Substitutions in a minibinder against a Bradyrhizobium DUF3124 protein

The target was a DUF3124 domain-containing protein from Bradyrhizobium.

Target sequence: MTAVPAENLAVSGSFYVPVYSSVSMSQGRLRADFSVTLSVHNTSETKPLVLKRIAYFDTEGKPVESYLKAPIALKPFATIEVFIPISDVRGGTGANFVVDWAAAGEIAEPAVEALMVGSVGPGHYAFISQGRPIRIVGKN

Starting binder sequence: DDDSLEEEFVVELYTEDGEPYVRFTFKLKRKKGKSVRKSRLEMTFPAEYVNDEILDFVFELAEPVYDLLLQ

Folding the sequences together gives this model.
């Protein structure tokens, strides 16, 4: 992580990432819980990526938490992660992250995804939710 | 009709660091018009721990997670 560039941030975008804290089974009698790891990757070999917001919303779309107090910059090839422990149920079953990014000029698109991991006994289960670019009103 | 759903269930036995494991994989492929979407759920257990209770869990988890992956 490095200082935010002073120059104009002419390029920007956002990602929506569906995440899952749990799923219900057997008509609500059984629940499989997940930890969630959101990762944001600067895929540029040469340019910093500014992250303006990493926000977590619950099933009803209410803000739960924002993980950046101010914009930050990721160095080339750097990653930042946000972890939701398995015990954190504030998001409900179908929650999401929104990630807003910017850059001074043309830059490779960031890679944004969430990994859900859980266990039962010595067994493990996992799946990935990939972030989807979303259109912000007033851009492009 | 150009909306189809294919499901596959794969069971693999393998060894990692000298220990035997079983991996259950549920693969989903949906075609809608020209669009093709693929999803998968993986579950892994030491082979010695796979019993009827674990098999019940594997199949019970697959259904709701499948539904979520199709959204």
């Amino acid at each position: 992580m490095t200082a935010v560039p002073a120059e104009n941030l002419a390029v920007s975008g956002s990602f929506y990432v569906p995440v899952y804290s749990s799923v219900s089974m057997s008509q609500g009698r059984l629940r499989a819980d997940f930890s969630v790891t959101l990762s944001v990757h600067n895929t540029s070999e040469t340019k910093p990526l500014v992250l303006k917001r990493i926000a977590y919303f619950d099933t009803e779309g209410k803000p739960v938490e924002s993980y950046l107090k101010a914009p930050i910059a990721l160095k080339p090839f750097a990653t930042i992660e946000v972890f939701i422990p398995i015990s954190d149920v504030r998001g409900g079953t179908g929650a999401n992250f929104v990630v807003d990014w910017a850059a001074a000029g043309e830059i490779a698109e960031p890679a944004v995804e969430a990994l859900m991991v859980g266990s039962v006994g010595p067994g493990h289960y996992a799946f990935i939710s990939q972030g989807r670019p979303i259109r912000i009103v007033g851009k492009n | 009709d150009d909306d189809s759903l294919e499901e596959e269930f794969v069971v693999e036995l393998y060894t990692e660091d000298g220990e035997p494991y079983v991996r259950f994989t549920f693969k989903l492929k949906r075609k809608k018009g020209k669009s093709v979407r693929k999803s998968r759920l993986e579950m892994t257990f030491p082979a010695e721990y796979v019993n009827d209770e674990i098999l019940d869990f594997v199949f019970e988890l697959a259904e709701p997670v499948y539904d979520l992956l199709l959204q």

All structures and binding outcomes described here were computed, not measured.

Trial 1. With T44S, Y49R and F57W, the binder was predicted to bind far more weakly than the starting design. Originally, its helix residue F57 lay against target M25, V120 and Y125, its loop residue Y49 met target P122, and T44 made a backbone hydrogen bond with target H124. The larger tryptophan may have crowded a hydrophobic site, but the variant had no reliable placement to confirm this.

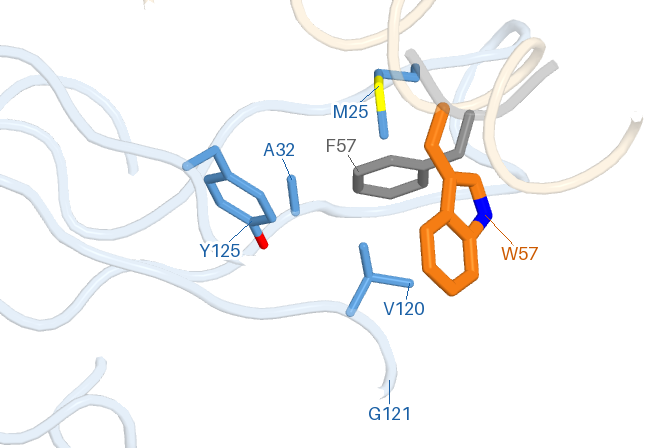
F57W overlaid on the starting pose near target M25, V120 and Y125, with the old side chain gray, the new one orange and target residues blue. Each close-up shows one of several predicted models, with close polar atoms joined by dashes; the text counts only contacts that most of the models share.

Trial 2. The substitutions E42R, F57Y and L69I ranked far worse than the starting design. Binder E42, on the third strand, had paired with target A126 through the backbone, while L69 only grazed target F127. The new binding mode was uncertain. Tyrosine at 57 added a hydroxyl in largely nonpolar surroundings, a possible cost that could not be separated from the other changes.

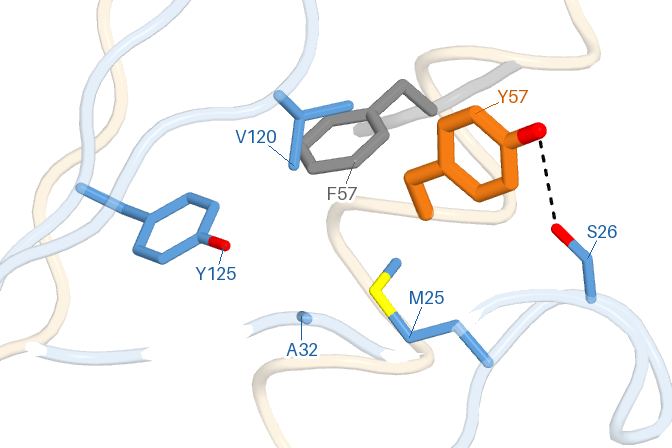
F57Y beside target M25, S26, V120 and Y125.

Trial 3. Together, L41D, F57Y and P64I were predicted to destabilize the complex severely. Binder L41 had rested on target F127, and P64, in the helix, on target V23. No dependable pose emerged. Aspartate is costly to remove from water and would probably be a poor partner for the F127 ring.

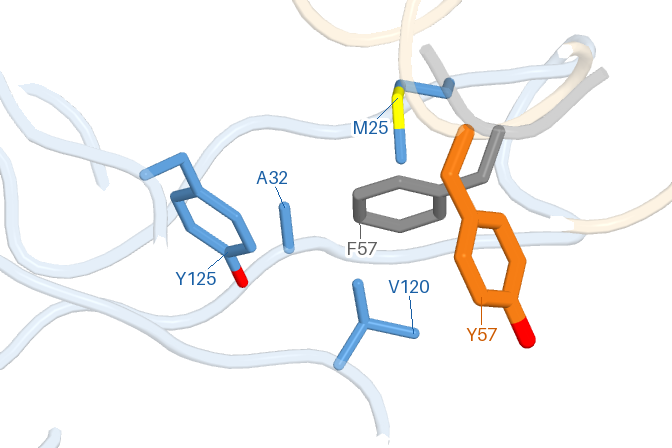
F57Y overlaid on the starting pose near target M25, A32, V120 and Y125.

Trial 4. Combining R37A, R40K, Y49E and E60M was expected to reduce affinity sharply. Alanine removed a positive charge near target R132, but any relief of repulsion was insufficient, and the binder could not be placed reliably. Methionine lacked the carboxylate of binder E60, which had hydrogen-bonded to target S26, and Y49E removed the ring beside target P122. Binder R40 had made little contact.

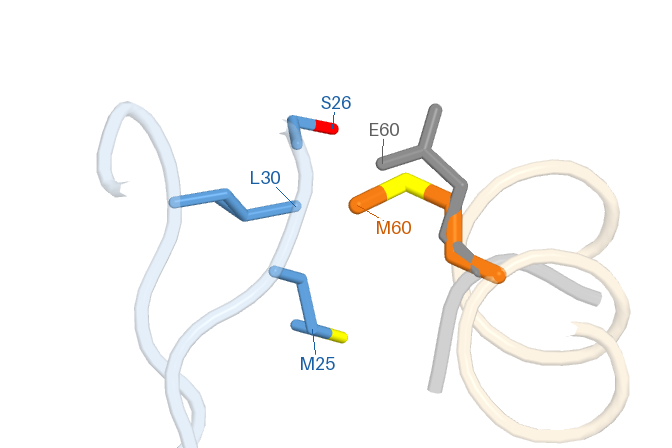
E60M overlaid on the starting pose near target M25, S26 and L30.

Trial 5. A variant carrying E42F, P46F, P64E and V65M ranked much worse. Binder P46, P64 and V65 had contacted target P122, V23 and F127, respectively. A charge beside V23, or extra bulk at the other positions, may have spoiled the fit, although the modelled complex was too uncertain to distinguish these causes.

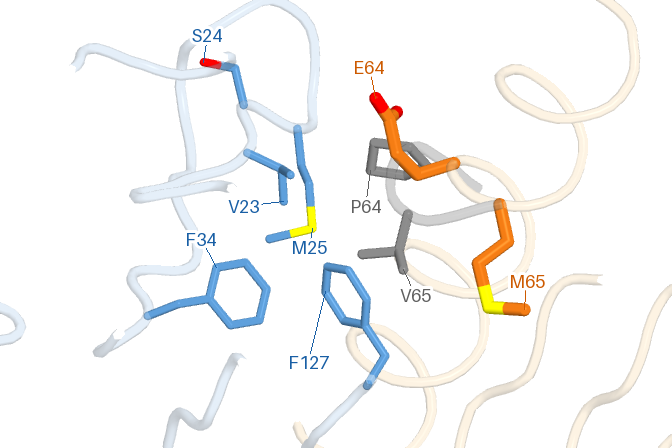
P64E and V65M overlaid on the starting pose near target V23, M25, F34 and F127.

Trial 6. R37G, L41V, F57Y and E60D were expected to hurt binding greatly. The set shortened the side chains facing target F127 (binder 41) and target M25 and S26 (binder 60), and put a flexible glycine in the third strand. Lost reach and a looser strand were plausible explanations, but no trustworthy pose was obtained.

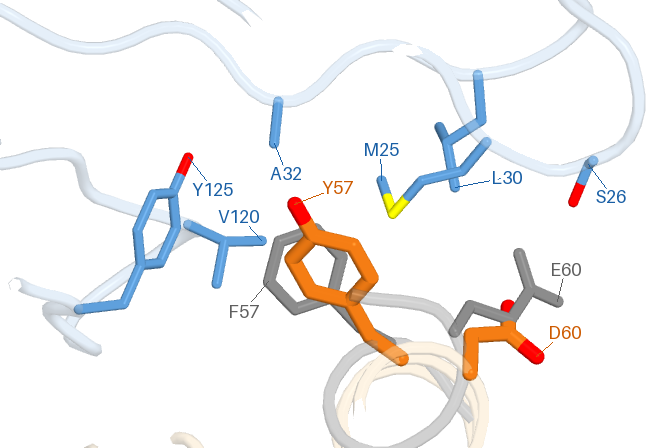
F57Y and E60D overlaid on the starting pose near target M25, S26, V120 and Y125.

Trial 7. With E12Q, K29V, E42V and P64L, the binder was predicted to bind far more tightly, and this variant became the current lead. Where P64 had touched only target V23, L64 contacted Y20, V23 and M25 and made a backbone hydrogen bond to Y20. Binder F57 also gained target L30, and binder L61 gained target F34. V42 kept the backbone bond to target A126, while positions 12 and 29 made no stable contact. Leucine offers more nonpolar surface than proline and suits a helix better, making it a likely contributor, though it was not tested alone.

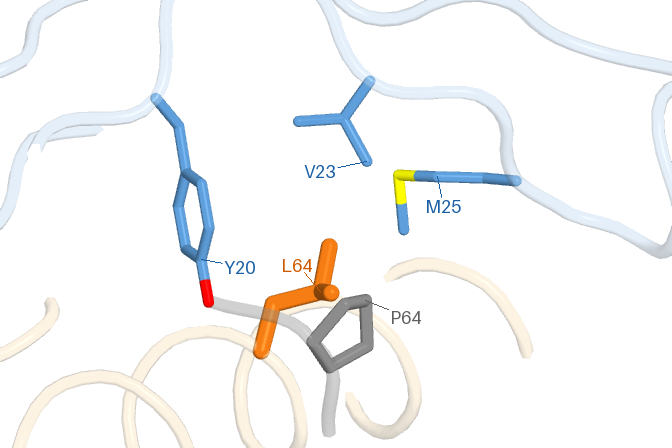
P64L near target Y20, V23 and M25, with the old binder overlaid on the new pose.

Trial 8. Adding R37Q, L61Q, V65I and Q71H to the current lead was predicted to destabilize the complex strongly. Binder L61 had sat against target F34 and Y125, V65 against target F127, and the terminal Q71 against target P18, with a backbone hydrogen bond to target R132. The variant's placement was unresolved. A polar amide at 61 may have suited its aromatic neighbours poorly.

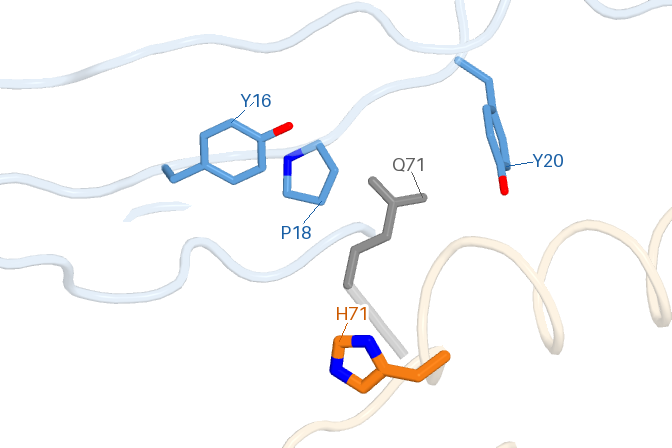
Q71H overlaid on the current lead's pose near target Y16, P18 and Y20.

Trial 9. The set L41F, F57Q and E60K ranked far worse than the current lead. Binder F57 had spanned target M25, L30, V120 and Y125, a patch that glutamine would probably cover poorly. E60K reversed the charge of a residue hydrogen-bonded to the backbone of target S26, and L41F added bulk against target F127. The new contacts could not be established.

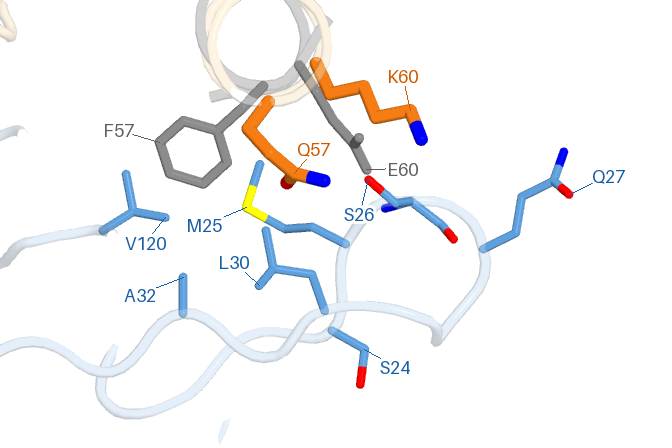
F57Q and E60K overlaid on the current lead's pose near target M25, S26, L30 and V120.

Trial 10. T44V, E48D and L61M were expected to enhance affinity, and all were carried forward. Binder M61 kept leucine's contacts with target F34 and Y125 and also reached M25, perhaps because its unbranched chain adapted better to the site. V44 preserved the backbone bond to target H124, and valine's preference for strands may have helped. Loop position 48 had no persistent contact before or after.

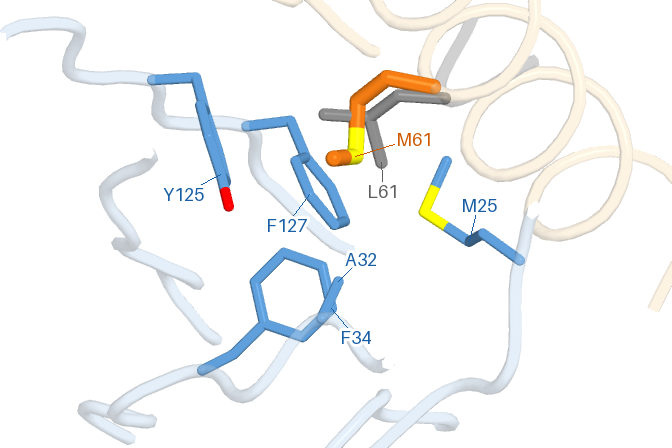
L61M among target M25, F34, Y125 and F127.

Trial 11. A variant with V36I, R37A, L41N and V65L was predicted to bind much more weakly than the current lead. Binder L41 and V65 had both met target F127, from strand and helix respectively, whereas V36 only brushed target Q130. Making one F127 partner polar and the other larger may have disrupted this arrangement, though no credible pose was available to show it.

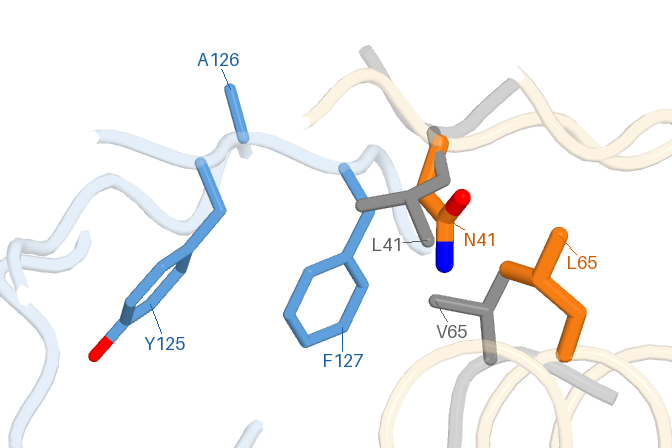
L41N and V65L near target Y125, A126 and F127.

Trial 12. Introducing R40E, L41G, M43E and M61E was expected to reduce affinity greatly. The binder methionines had both contacted target Y125, with M61 also meeting target M25 and F34. Glutamates put charge into this hydrophobic region, and glycine removed the side chain facing target F127. These changes probably explained the absence of a well-defined complex.

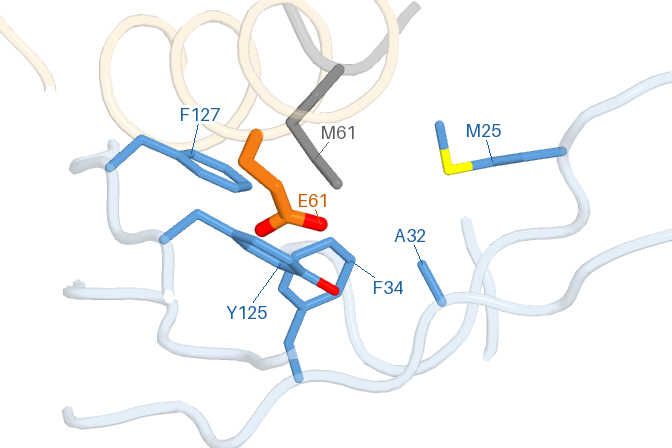
M61E overlaid on the current lead's pose near target M25, F34 and Y125.

Trial 13. Together, V44A, Y49I, F57L and M61L ranked far worse. Binder A44 and I49 retained their partners, target H124 and P122. However, L57 kept only target L30, losing M25, V120 and Y125, and L61 did not reach target F34. Binder L64 also lost target Y20, and new contacts from L69 to target P18 and Y20 did not compensate. Since leucine at 61 had served in earlier leads, losing the ring at 57 seemed the likelier cause.

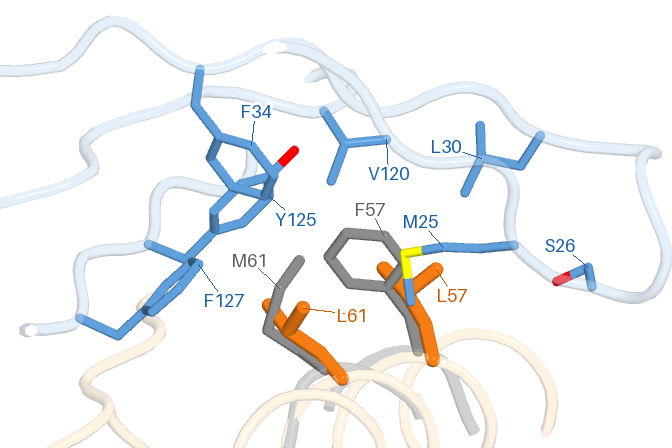
F57L and M61L near target M25, L30, F34, V120 and Y125.

Trial 14. M43L, F45N, E60Q and M61Y were predicted to destabilize the complex severely. Binder F45, on the third strand, had covered target V120 and G123, and asparagine offered a smaller, polar replacement. Tyrosine at 61 may also have been too bulky for the space among target M25, F34 and Y125. With the pose uncertain, neither explanation could be confirmed.

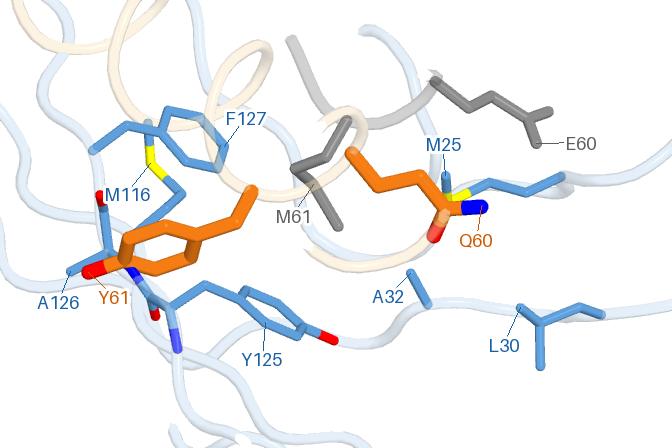
M61Y and E60Q overlaid on the current lead's pose near target M25, L30, Y125 and F127.

Trial 15. The substitutions P20E, R30A, K38S and Y66K were expected to help binding, and all entered the current lead. Binder S38 kept the backbone hydrogen bond to target Q130, and the other positions had no stable target contact in either design. Elsewhere, binder R37 came to rest against target R132, and the backbone of binder L68 gained a hydrogen bond to it. Contacts at the substituted positions did not explain the gain, which may have been indirect.

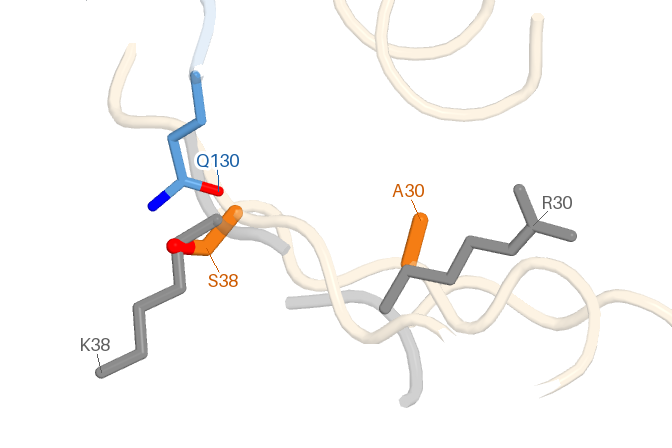
K38S and R30A, shown with target Q130.

Trial 16. With P46S, E60D, L64I and L69E, the binder was predicted to bind far more weakly than the current lead. S46 lost target P122, and the shorter D60 still touched target M25 but no longer bonded to the S26 backbone. I64 retained target Y20, V23 and M25 but lost the backbone hydrogen bond to Y20, while position 69 remained peripheral. These losses apparently outweighed new contacts from binder R37, F57 and M61 to target Q130, A32 and F127, respectively.

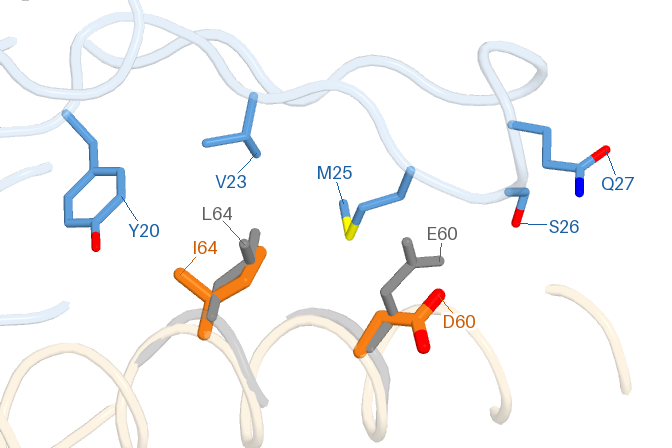
L64I and E60D near target Y20, V23, M25 and S26.

The best design was that of trial 15, which combined the substitutions of trials 7, 10 and 15 and ranked far better than the start.

Final binder sequence: DDDSLEEEFVVQLYTEDGEEYVRFTFKLVAKKGKSVRSSRLVMVFPADYVNDEILDFVFEMAELVKDLLLQ

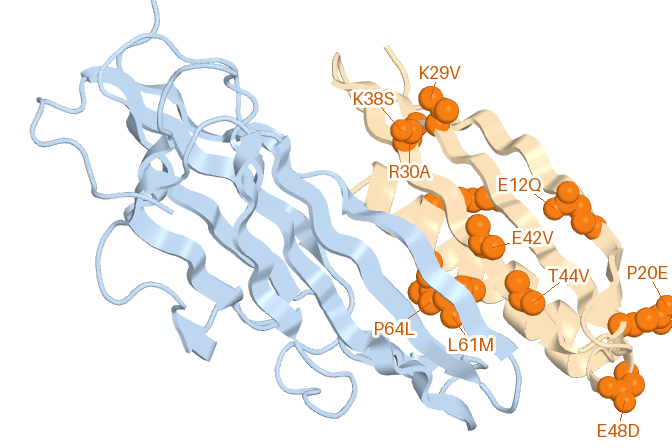
The final complex, with the target pale blue, the binder pale orange and side chains that differ from the start as orange spheres.

Overall, the predictions favored a binder that paired a strand with the target and covered the adjoining hydrophobic surface with a helix. Binder positions 42 and 44 bonded to target A126 and H124 through the backbone, and valine suited both. Nearby, nonpolar or aromatic side chains were preferred: L41 on target F127, M43 on Y125, F45 on V120 and G123, and P46 and Y49 on P122. Binder S38 and S39 added hydrogen bonds to target Q130 and I128.

On the helix, the favored residues were phenylalanine at 57 against target M25, L30, V120 and Y125, flexible methionine at 61 against M25, F34 and Y125, and leucine at 64 against Y20, V23 and M25. Binder V65 and L68 extended the nonpolar cover over target F127, and glutamate at 60 reached the backbone of target S26.

The predictions argued against polar or charged residues at these hydrophobic positions. Every variant that replaced binder R37, L41, F57, E60 or V65 ranked far worse, even when the change was conservative or removed an apparent charge repulsion. Because substitutions always came in groups, these preferences remained inferences about the individual positions.